Side-chain changes in a minibinder against a halobacterial polyketide cyclase family protein

The starting design was an 85-residue minibinder with a charged N-terminal tail and two helices, set against a Halobacteria protein of the polyketide cyclase / dehydrase and lipid transport family. All structures and binding effects described here were computed rather than measured.

Target: MREVARSRFVSATPAELDHLLTPRRLVEYEGSFSVDSVDERNGETVVTASGPGLQFQLRFESRANGYYYEQAGDLGPFEAMETTVTVDRENEGSQVTMESRVALSLSIPFADRIAGWKRRGELDRALDTLAAEC

Starting binder: KKKKKDDDDDDAEELLEAFKANKKQLPILGKARKALDKLAKKLAESGASEKARKKVKRLKSQANFIYNLLLGYIKHLEKKLKKAQ

Predicted structure:
């Protein structure tokens, strides 16, 4: 698995971010997939997302100051993907950190680098989009 | 101060190595995609178990995703190599 992390200061307090950092918005901010549905049940949130030729689910768990989410089932874009979003109060805004672990299913040269590149792009887009909406 | 821990800061030599290796992988992955497609059709025609068909479908979807991801990565490397000139 490849580990990637991105962090950015945004001009919103953690309380102000409650409206922006939602499971639906996180998937939308990443910019790779559309959200088909959001289902809340038994203390978890399941987002169904889709792209060309692919539909999959992401399972979200709330954390004290952010979210954890992972690819659910067998039909996702990665062999495995987990992400933790952490929001820390910083002066008059917040430091938002996204940490991901990703793996591709095929053993090809530079597979981990490719997975990391893809995920870093998604995390950067998510943080940039979040910052623009603050 | 958080430091980037990724491959964005690779030097030109590493970028060229990755570019060459991935360009060689593209036709290999293409052949694997075609083989998985043929296997999926064979399993459907032969009445293979649902478990076997689902596994091959999963492999097909992942191979397709990886193939398209590889195309994007090669394009990204090509751009970075042009900037390094």
């Amino acid at each position: 698995m490849r580990e990637v992390a991105r962090s950015r200061f945004v001009s919103a307090t953690p309380a102000e971010l409650d409206h922006l950092l939602t499971p639906r918005r996180l998937v939308e901010y990443e910019g790779s997939f559309s959200v088909d549905s959001v289902d809340e049940r038994n203390g978890e949130t399941v987002v169904t997302a889709s792209g060309p030729g692919l539909q999959f689910q992401l399972r979200f768990e709330s954390r004290a100051n952010g979210y954890y989410y992972e690819q659910a089932g067998d039909l996702g874009p990665f062999e495995a993907m987990e992400t933790t979003v952490t929001v820390d109060r910083e002066n008059e805004g917040s430091q938002v950190t996204m940490e991901s672990r990703v793996a591709l299913s095929l053993s090809i040269p530079f597979a981990d680098r490719i997975a990391g590149w893809k995920r870093r792009g998604e995390l950067d887009r998510a943080l940039d989009t979040l910052a623009a909406e603050c | 101060k958080k430091k980037k821990k990724d491959d964005d800061d690779d030097d030109a030599e590493e970028l060229l190595e990755a570019f060459k290796a991935n360009k060689k992988q593209l036709p290999i992955l293409g052949k694997a995609r075609k083989a998985l497609d043929k296997l999926a059709k064979k399993l459907a025609e032969s009445g293979a178990s649902e478990k076997a068909r689902k596994k091959v479908k999963r492999l097909k979807s992942q191979a397709n995703f990886i193939y398209n991801l590889l195309l994007g990565y090669i394009k990204h490397l090509e751009k970075k190599l042009k900037k390094a000139q």

The binder's first helix placed Glu17, Ala18 and Ala21 against target Phe110, and Gln25 against Pro109. Its second helix ran from the target loop around Leu75 and Pro77, past Leu104 and Leu106, to the helix carrying Arg113, Ile114, Trp117 and Lys118, which binder Leu69 and Tyr73 covered. Each variant was compared with the baseline, the best design up to that point.

According to the prediction, Asp6Glu, Gln25Thr and Arg58Asn made the binder better at holding the target. The longer Glu6 formed salt bridges with target Arg6 and Arg120, where aspartate had made no steady contact. Thr25 kept target Pro109 and added Ile108. Asn58 stayed against target Leu75 but gave up the arginine's contact with Asp74 and salt bridge to Glu79. No change could be credited alone, and all three entered the baseline.

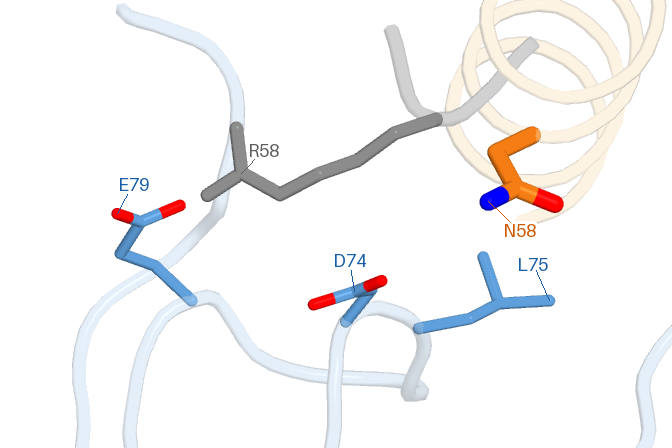
Arg58Asn beside target Asp74, Leu75 and Glu79, with the old side chain gray, the new one orange and target residues blue. Only one of the repeated predictions is pictured each time, with dashes for its possible hydrogen bonds; some don't hold up in repeat predictions, and the text doesn't count them.

With Lys4Gly, Glu6Arg and Ala63Asp, the binder was expected to bind less readily. Gly4 lost the lysine's contact with target Arg120, and reversing the charge at binder position 6 removed its salt bridges. Position 63 made no steady contact in either form. A positive side chain probably suited this arginine-rich patch poorly.

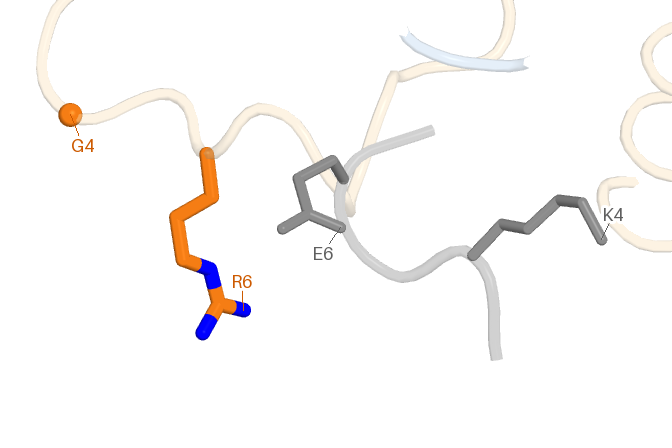
Glu6Arg and Lys4Gly, with the old binder laid onto the new pose and no target residue close enough to draw.

The computed verdict on Ser61Gly and Phe65Tyr was improved binding. Gly61 surrendered the serine's hydrogen bond to the backbone of target Gly53. Tyr65 retained target Leu54 and Pro77 and exchanged Lys118 for Phe33, while binder Gln62 gained hydrogen bonds to the backbone of target Asp74 and Gly76. Removing one side chain and extending another may have let the helix settle more favorably. Both changes were carried forward.

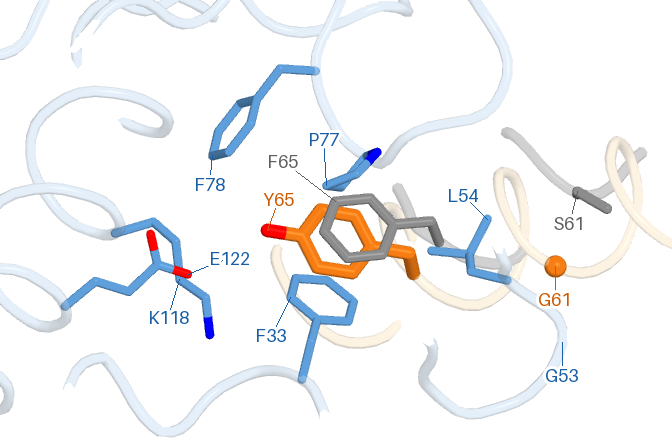
Phe65Tyr and Ser61Gly among target Phe33, Gly53, Leu54, Pro77 and Lys118.

When Lys1Arg and Gln62Met were tried, modelled binding held steady. Position 1 had no steady contact before or after. Methionine, lacking glutamine's amide, replaced the backbone hydrogen bonds with simple contact at target Gly76, so those bonds appeared dispensable. The baseline stayed as it was.

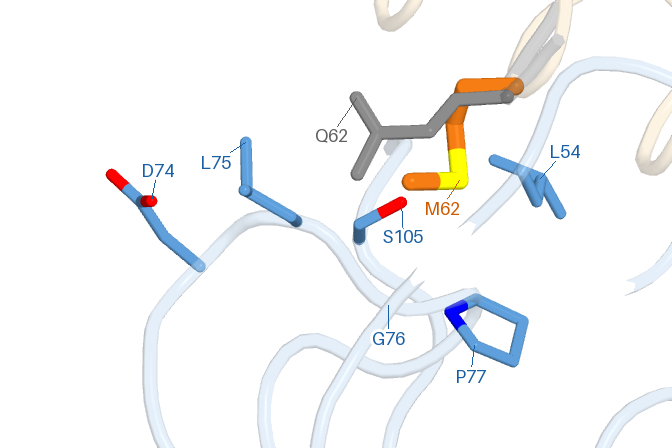
Gln62Met near target Asp74, Leu75 and Gly76.

In the Lys4Arg, Glu14Gln and Leu29Phe variant, the predicted interaction was preserved. Position 4, now without a steady partner, found none as arginine, and position 14 only grazed target Arg113 in either form. Phe29 rested on target Leu106 and Ile108, whereas leucine had merely brushed Leu106, but the added hydrophobic contact brought no evident gain.

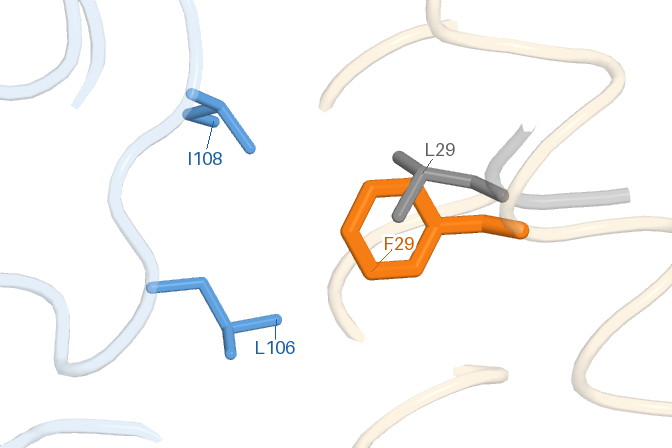
Leu29Phe beside target Leu106 and Ile108.

Glu6Ile, Tyr65Ile and Tyr73Trp left the binder no better or worse at holding the target in the prediction. Glu6 had no steady contact in this baseline, and Ile6 made none. Ile65 kept target Leu54 but lost Phe33 and Pro77, while Trp73 covered Arg113, Ile114 and Trp117 as tyrosine had. Either the ring at position 65 was not essential or another change offset its removal.

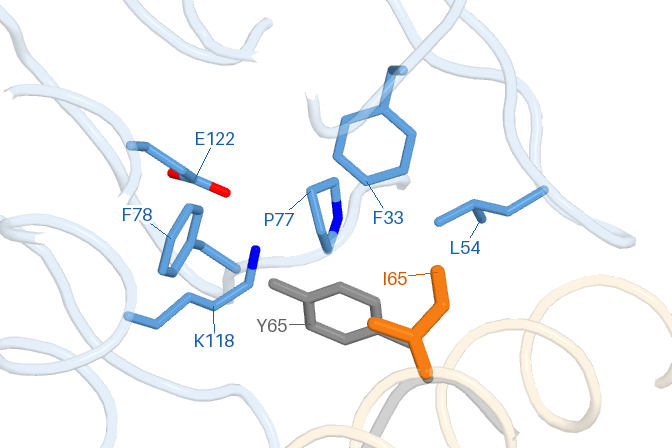
Tyr65Ile near target Phe33, Leu54 and Pro77.

With Glu14Asn and Leu70Tyr, the binder was expected to bind as before. Asn14 lost a faint contact with target Arg113. Tyr70 pressed against target Ile108 and Ile114, which leucine had only skimmed, and hydrogen-bonded to the backbone of Pro109 and Ala111. However, binder Thr25 lost its hold on Ile108 and Pro109, so the larger residue may have traded one set of contacts for another.

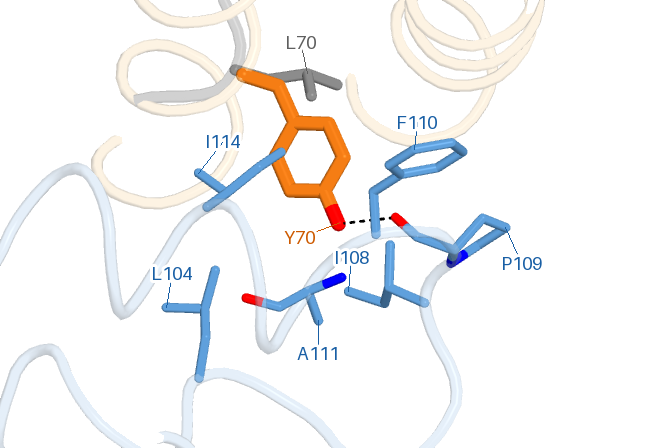
Leu70Tyr among target Ile108, Pro109, Ala111 and Ile114.

For Asp7Glu and Gln62Val, the computed verdict was unchanged binding. Asp7 had formed salt bridges with target Arg6 and Arg120, whereas Glu7 only approached Arg120. Val62 exchanged the backbone hydrogen bonds for nonpolar contact with target Pro77 and Leu106. Binder Asn58 gained a bond to the Gly76 backbone, perhaps compensating in part.

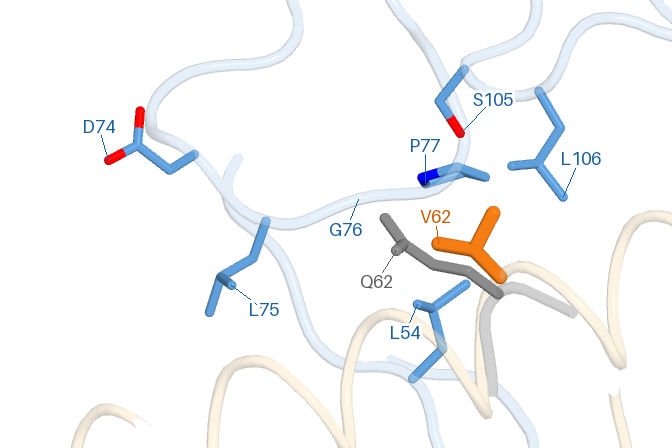
Gln62Val near target Gly76, Pro77 and Leu106.

On trying Ala21Thr, Asn22Gln and Gln62Leu, binding stayed level in the model. Thr21 met target Pro109 and Phe110 as alanine had, and the longer Gln22 reached the Pro109 backbone with a hydrogen bond, although binder Thr25 lost contact with that proline. Leu62 lay against target Pro77 and Ser105, another nonpolar replacement tolerated without the glutamine's bonds.

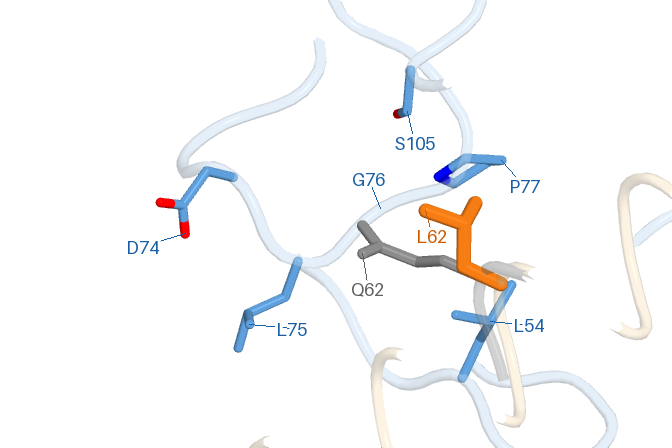
Gln62Leu near target Gly76, Pro77 and Ser105.

The Lys4Glu and Ala18Arg variant maintained the predicted interaction. Glu4 came only loosely near target Arg6 and Arg120. Arg18 kept target Phe110 and reached Arg113, bringing like charges together. Binder Asp7 gained a salt bridge to Arg113, while Ala21 lost Phe110 and Tyr73 lost Arg113. These gains and losses may have cancelled.

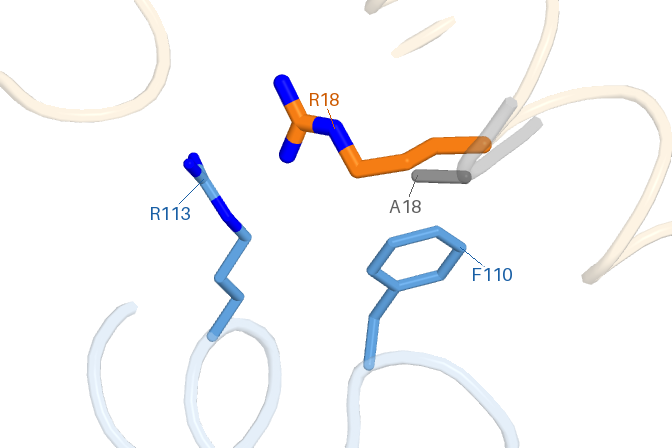
Ala18Arg beside target Phe110 and Arg113.

According to the prediction, Ala21Gln and Leu69Phe made the binder far worse at holding the target. Gln21 kept target Phe110 but lost Pro109. Leu69 had nestled among target Leu104, Ile114, Trp117 and Lys118; phenylalanine reached Phe78 but lost Ile114 and Trp117. The rigid ring plausibly fitted this hydrophobic site poorly, though the larger residue at position 21 could share responsibility. Binder His76 also lost its hydrogen bond to Trp117, but that had happened in earlier variants without penalty.

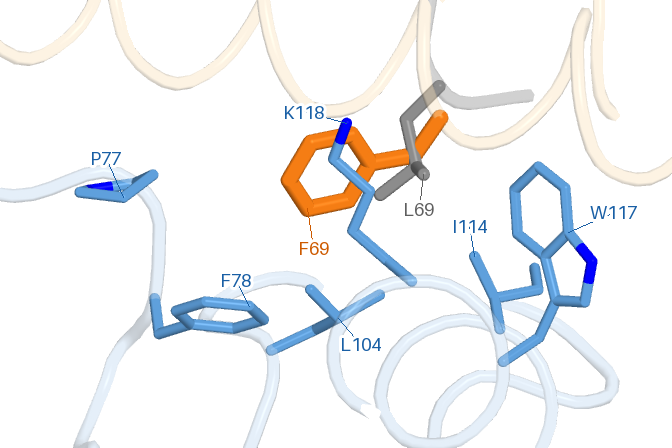
Leu69Phe among target Phe78, Leu104, Ile114, Trp117 and Lys118.

With Ala18Val and Ile66His, the binder was expected to bind more readily. Val18 spanned target Phe110 and Arg113 without adding a charge. Ile66 had sat loosely over the target, whereas His66 lay against Pro77, Leu104 and Leu106 and hydrogen-bonded to the Pro77 backbone. Histidine's compact ring with polar nitrogens seemed suited to a nonpolar surface edged by exposed backbone. Binder Asp7 also engaged target Arg113, and Leu29 closed onto Leu106. The two changes, untested separately, joined the baseline together.

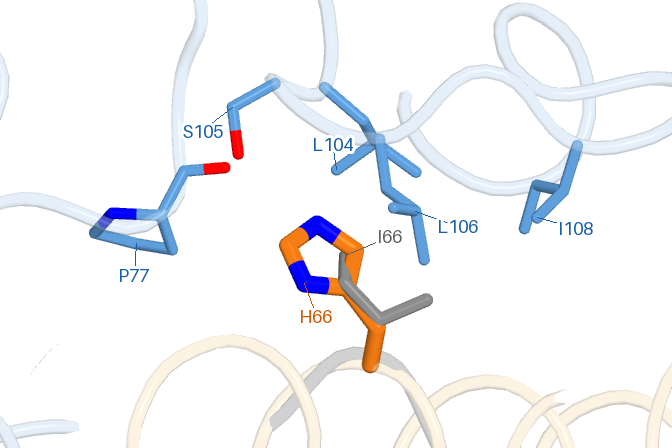
Ile66His among target Pro77, Leu104 and Leu106.

The computed verdict on Asp7His and Asp10Glu was no change in binding. His7 lost the aspartate's salt bridge to target Arg2 and its contacts with Arg113, including a backbone hydrogen bond. Glu10 lost the salt bridge to Arg113. The contacts did not explain why this cost so little, although exposed ion pairs on a flexible tail often contribute weakly.

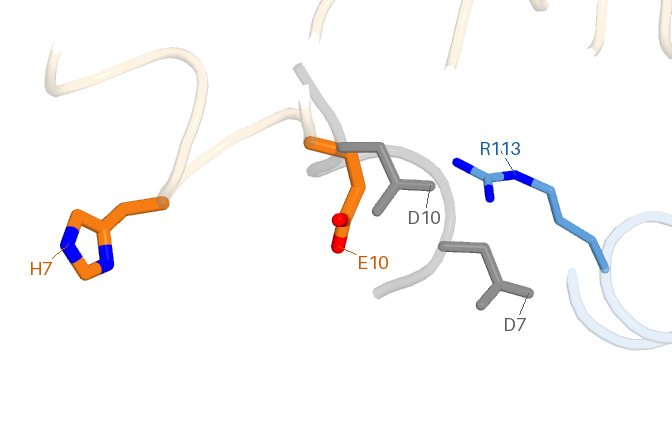
Asp7His and Asp10Glu near target Arg113, with the old binder laid onto the new pose.

When Val18Ile and Gly72Asp were tried, modelled binding held steady. Ile18 met the same target residues as valine, Phe110 and Arg113, so its extra carbon found no new partner. Asp72 leaned on target Trp117, which glycine had scarcely reached, without evident benefit.

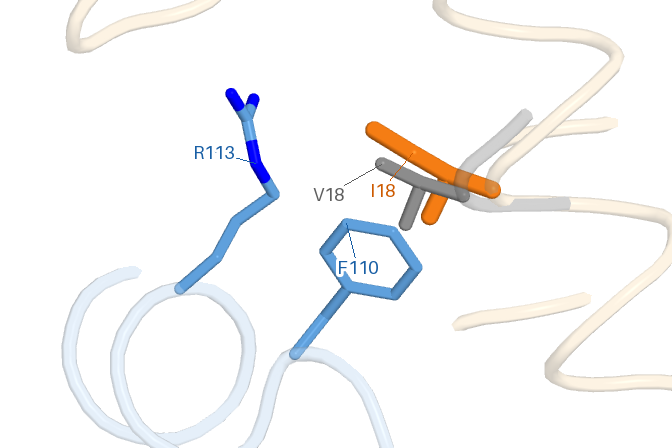
Val18Ile beside target Phe110 and Arg113.

In the Glu6Tyr, Gln62Tyr and Leu70Met variant, the predicted interaction was weakened. Tyr6 lost the salt bridge that Glu6 made to target Arg120 in this baseline. Tyr62 kept a hydrogen bond to target Ser105 but lost Leu54 and the backbone bonds to Leu75 and Gly76. Met70 reached target Ile108, while binder Leu29 lost Leu106 and Asp7 lost Arg113. Since smaller nonpolar residues had been tolerated at position 62, tyrosine's bulk was a likelier problem there than the missing bonds, though the tail may also have contributed.

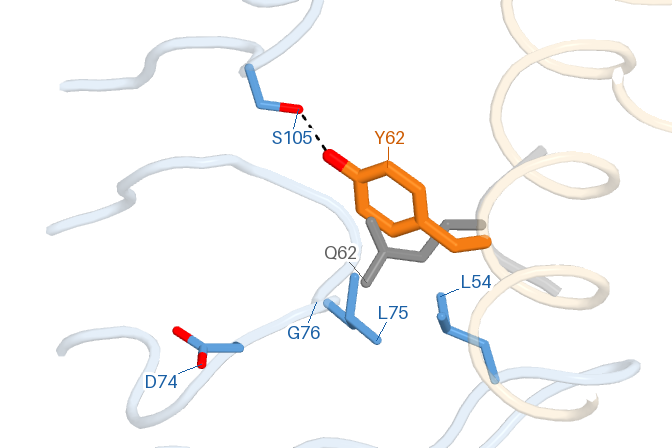
Gln62Tyr near target Leu54, Leu75, Gly76 and Ser105.

Glu6Val, Asp7Ser and Gly61His made the binder worse at holding the target in the prediction. Val6 and Ser7 made no steady contacts, ending the salt bridges to target Arg120 and Arg2, and binder Asp10 lost its bridge to Arg113. His61 pushed against target Gly53 and Leu54, where glycine had left room. Crowding there, the wider loss of charge pairing, or both could have been responsible.

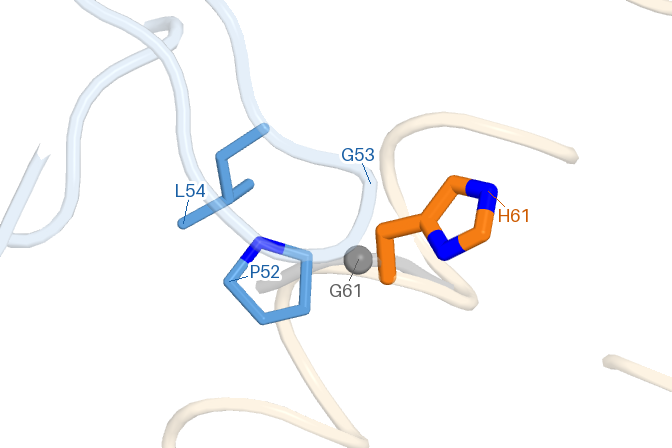
Gly61His beside target Pro52, Gly53 and Leu54.

With Asp8Glu, Leu29Asn and His66Tyr, the binder was expected to bind far less readily. Glu8 gained salt bridges to target Arg2 and Arg120 and contact with Arg113, while binder Asp7, Asp10 and Val18 lost interactions with Arg113. Polar Asn29 gave up the hydrophobic contact with target Leu106. Tyr66 kept the bond to the Pro77 backbone and added one to Ser105, but no longer nestled against the proline. Poorer nonpolar fit may have outweighed the new polar bonds, although the contacts did not fully explain so large a drop.

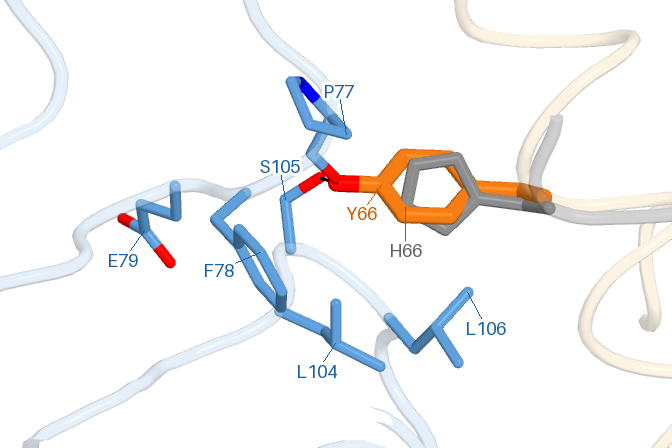
His66Tyr among target Pro77, Leu104, Ser105 and Leu106.

The best design overall was the baseline completed by Ala18Val and Ile66His, which also carried Asp6Glu, Gln25Thr, Arg58Asn, Ser61Gly and Phe65Tyr. It was predicted to bind far better than the starting design, with a confidently modelled interface.

Final binder: KKKKKEDDDDDAEELLEVFKANKKTLPILGKARKALDKLAKKLAESGASEKARKKVKNLKGQANYHYNLLLGYIKHLEKKLKKAQ

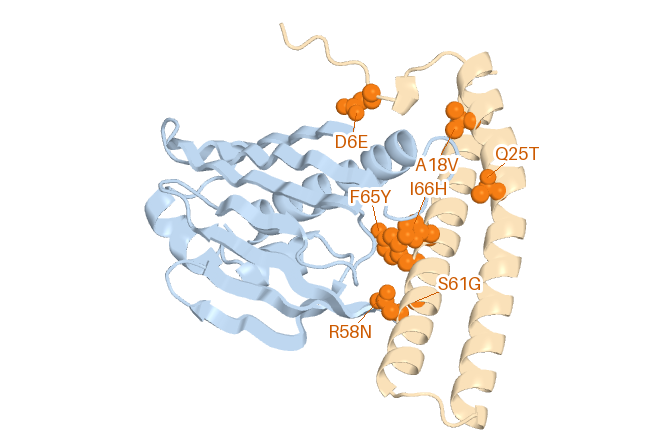
The whole final complex, with the target pale blue, the binder pale orange and side chains that differ from the start as orange spheres.

For this target, the predictions favored a closely fitted, mainly nonpolar face on the binder's second helix. That meant leucine at 69 among target Leu104, Ile114 and Trp117, an aromatic residue at 73 over Arg113 and Trp117, and histidine at 66 against Pro77. They also favored tyrosine at 65 paired with glycine at 61 near target Leu54, while position 62 accepted glutamine or a moderate nonpolar side chain. On the first helix, they favored valine or isoleucine at 18 and a small residue at 21 against target Phe110, threonine at 25 by Ile108 and Pro109, and a hydrophobic residue at 29 beside Leu106. An acidic tail suited the target's arginines, though individual salt bridges were often expendable.

The changes to avoid, each seen only in combination, were larger rings at binder positions 61, 62, 66 and 69, glutamine at 21, asparagine at 29, and reversing or broadly removing the tail's negative charge. Extra contacts alone often left predicted binding unchanged.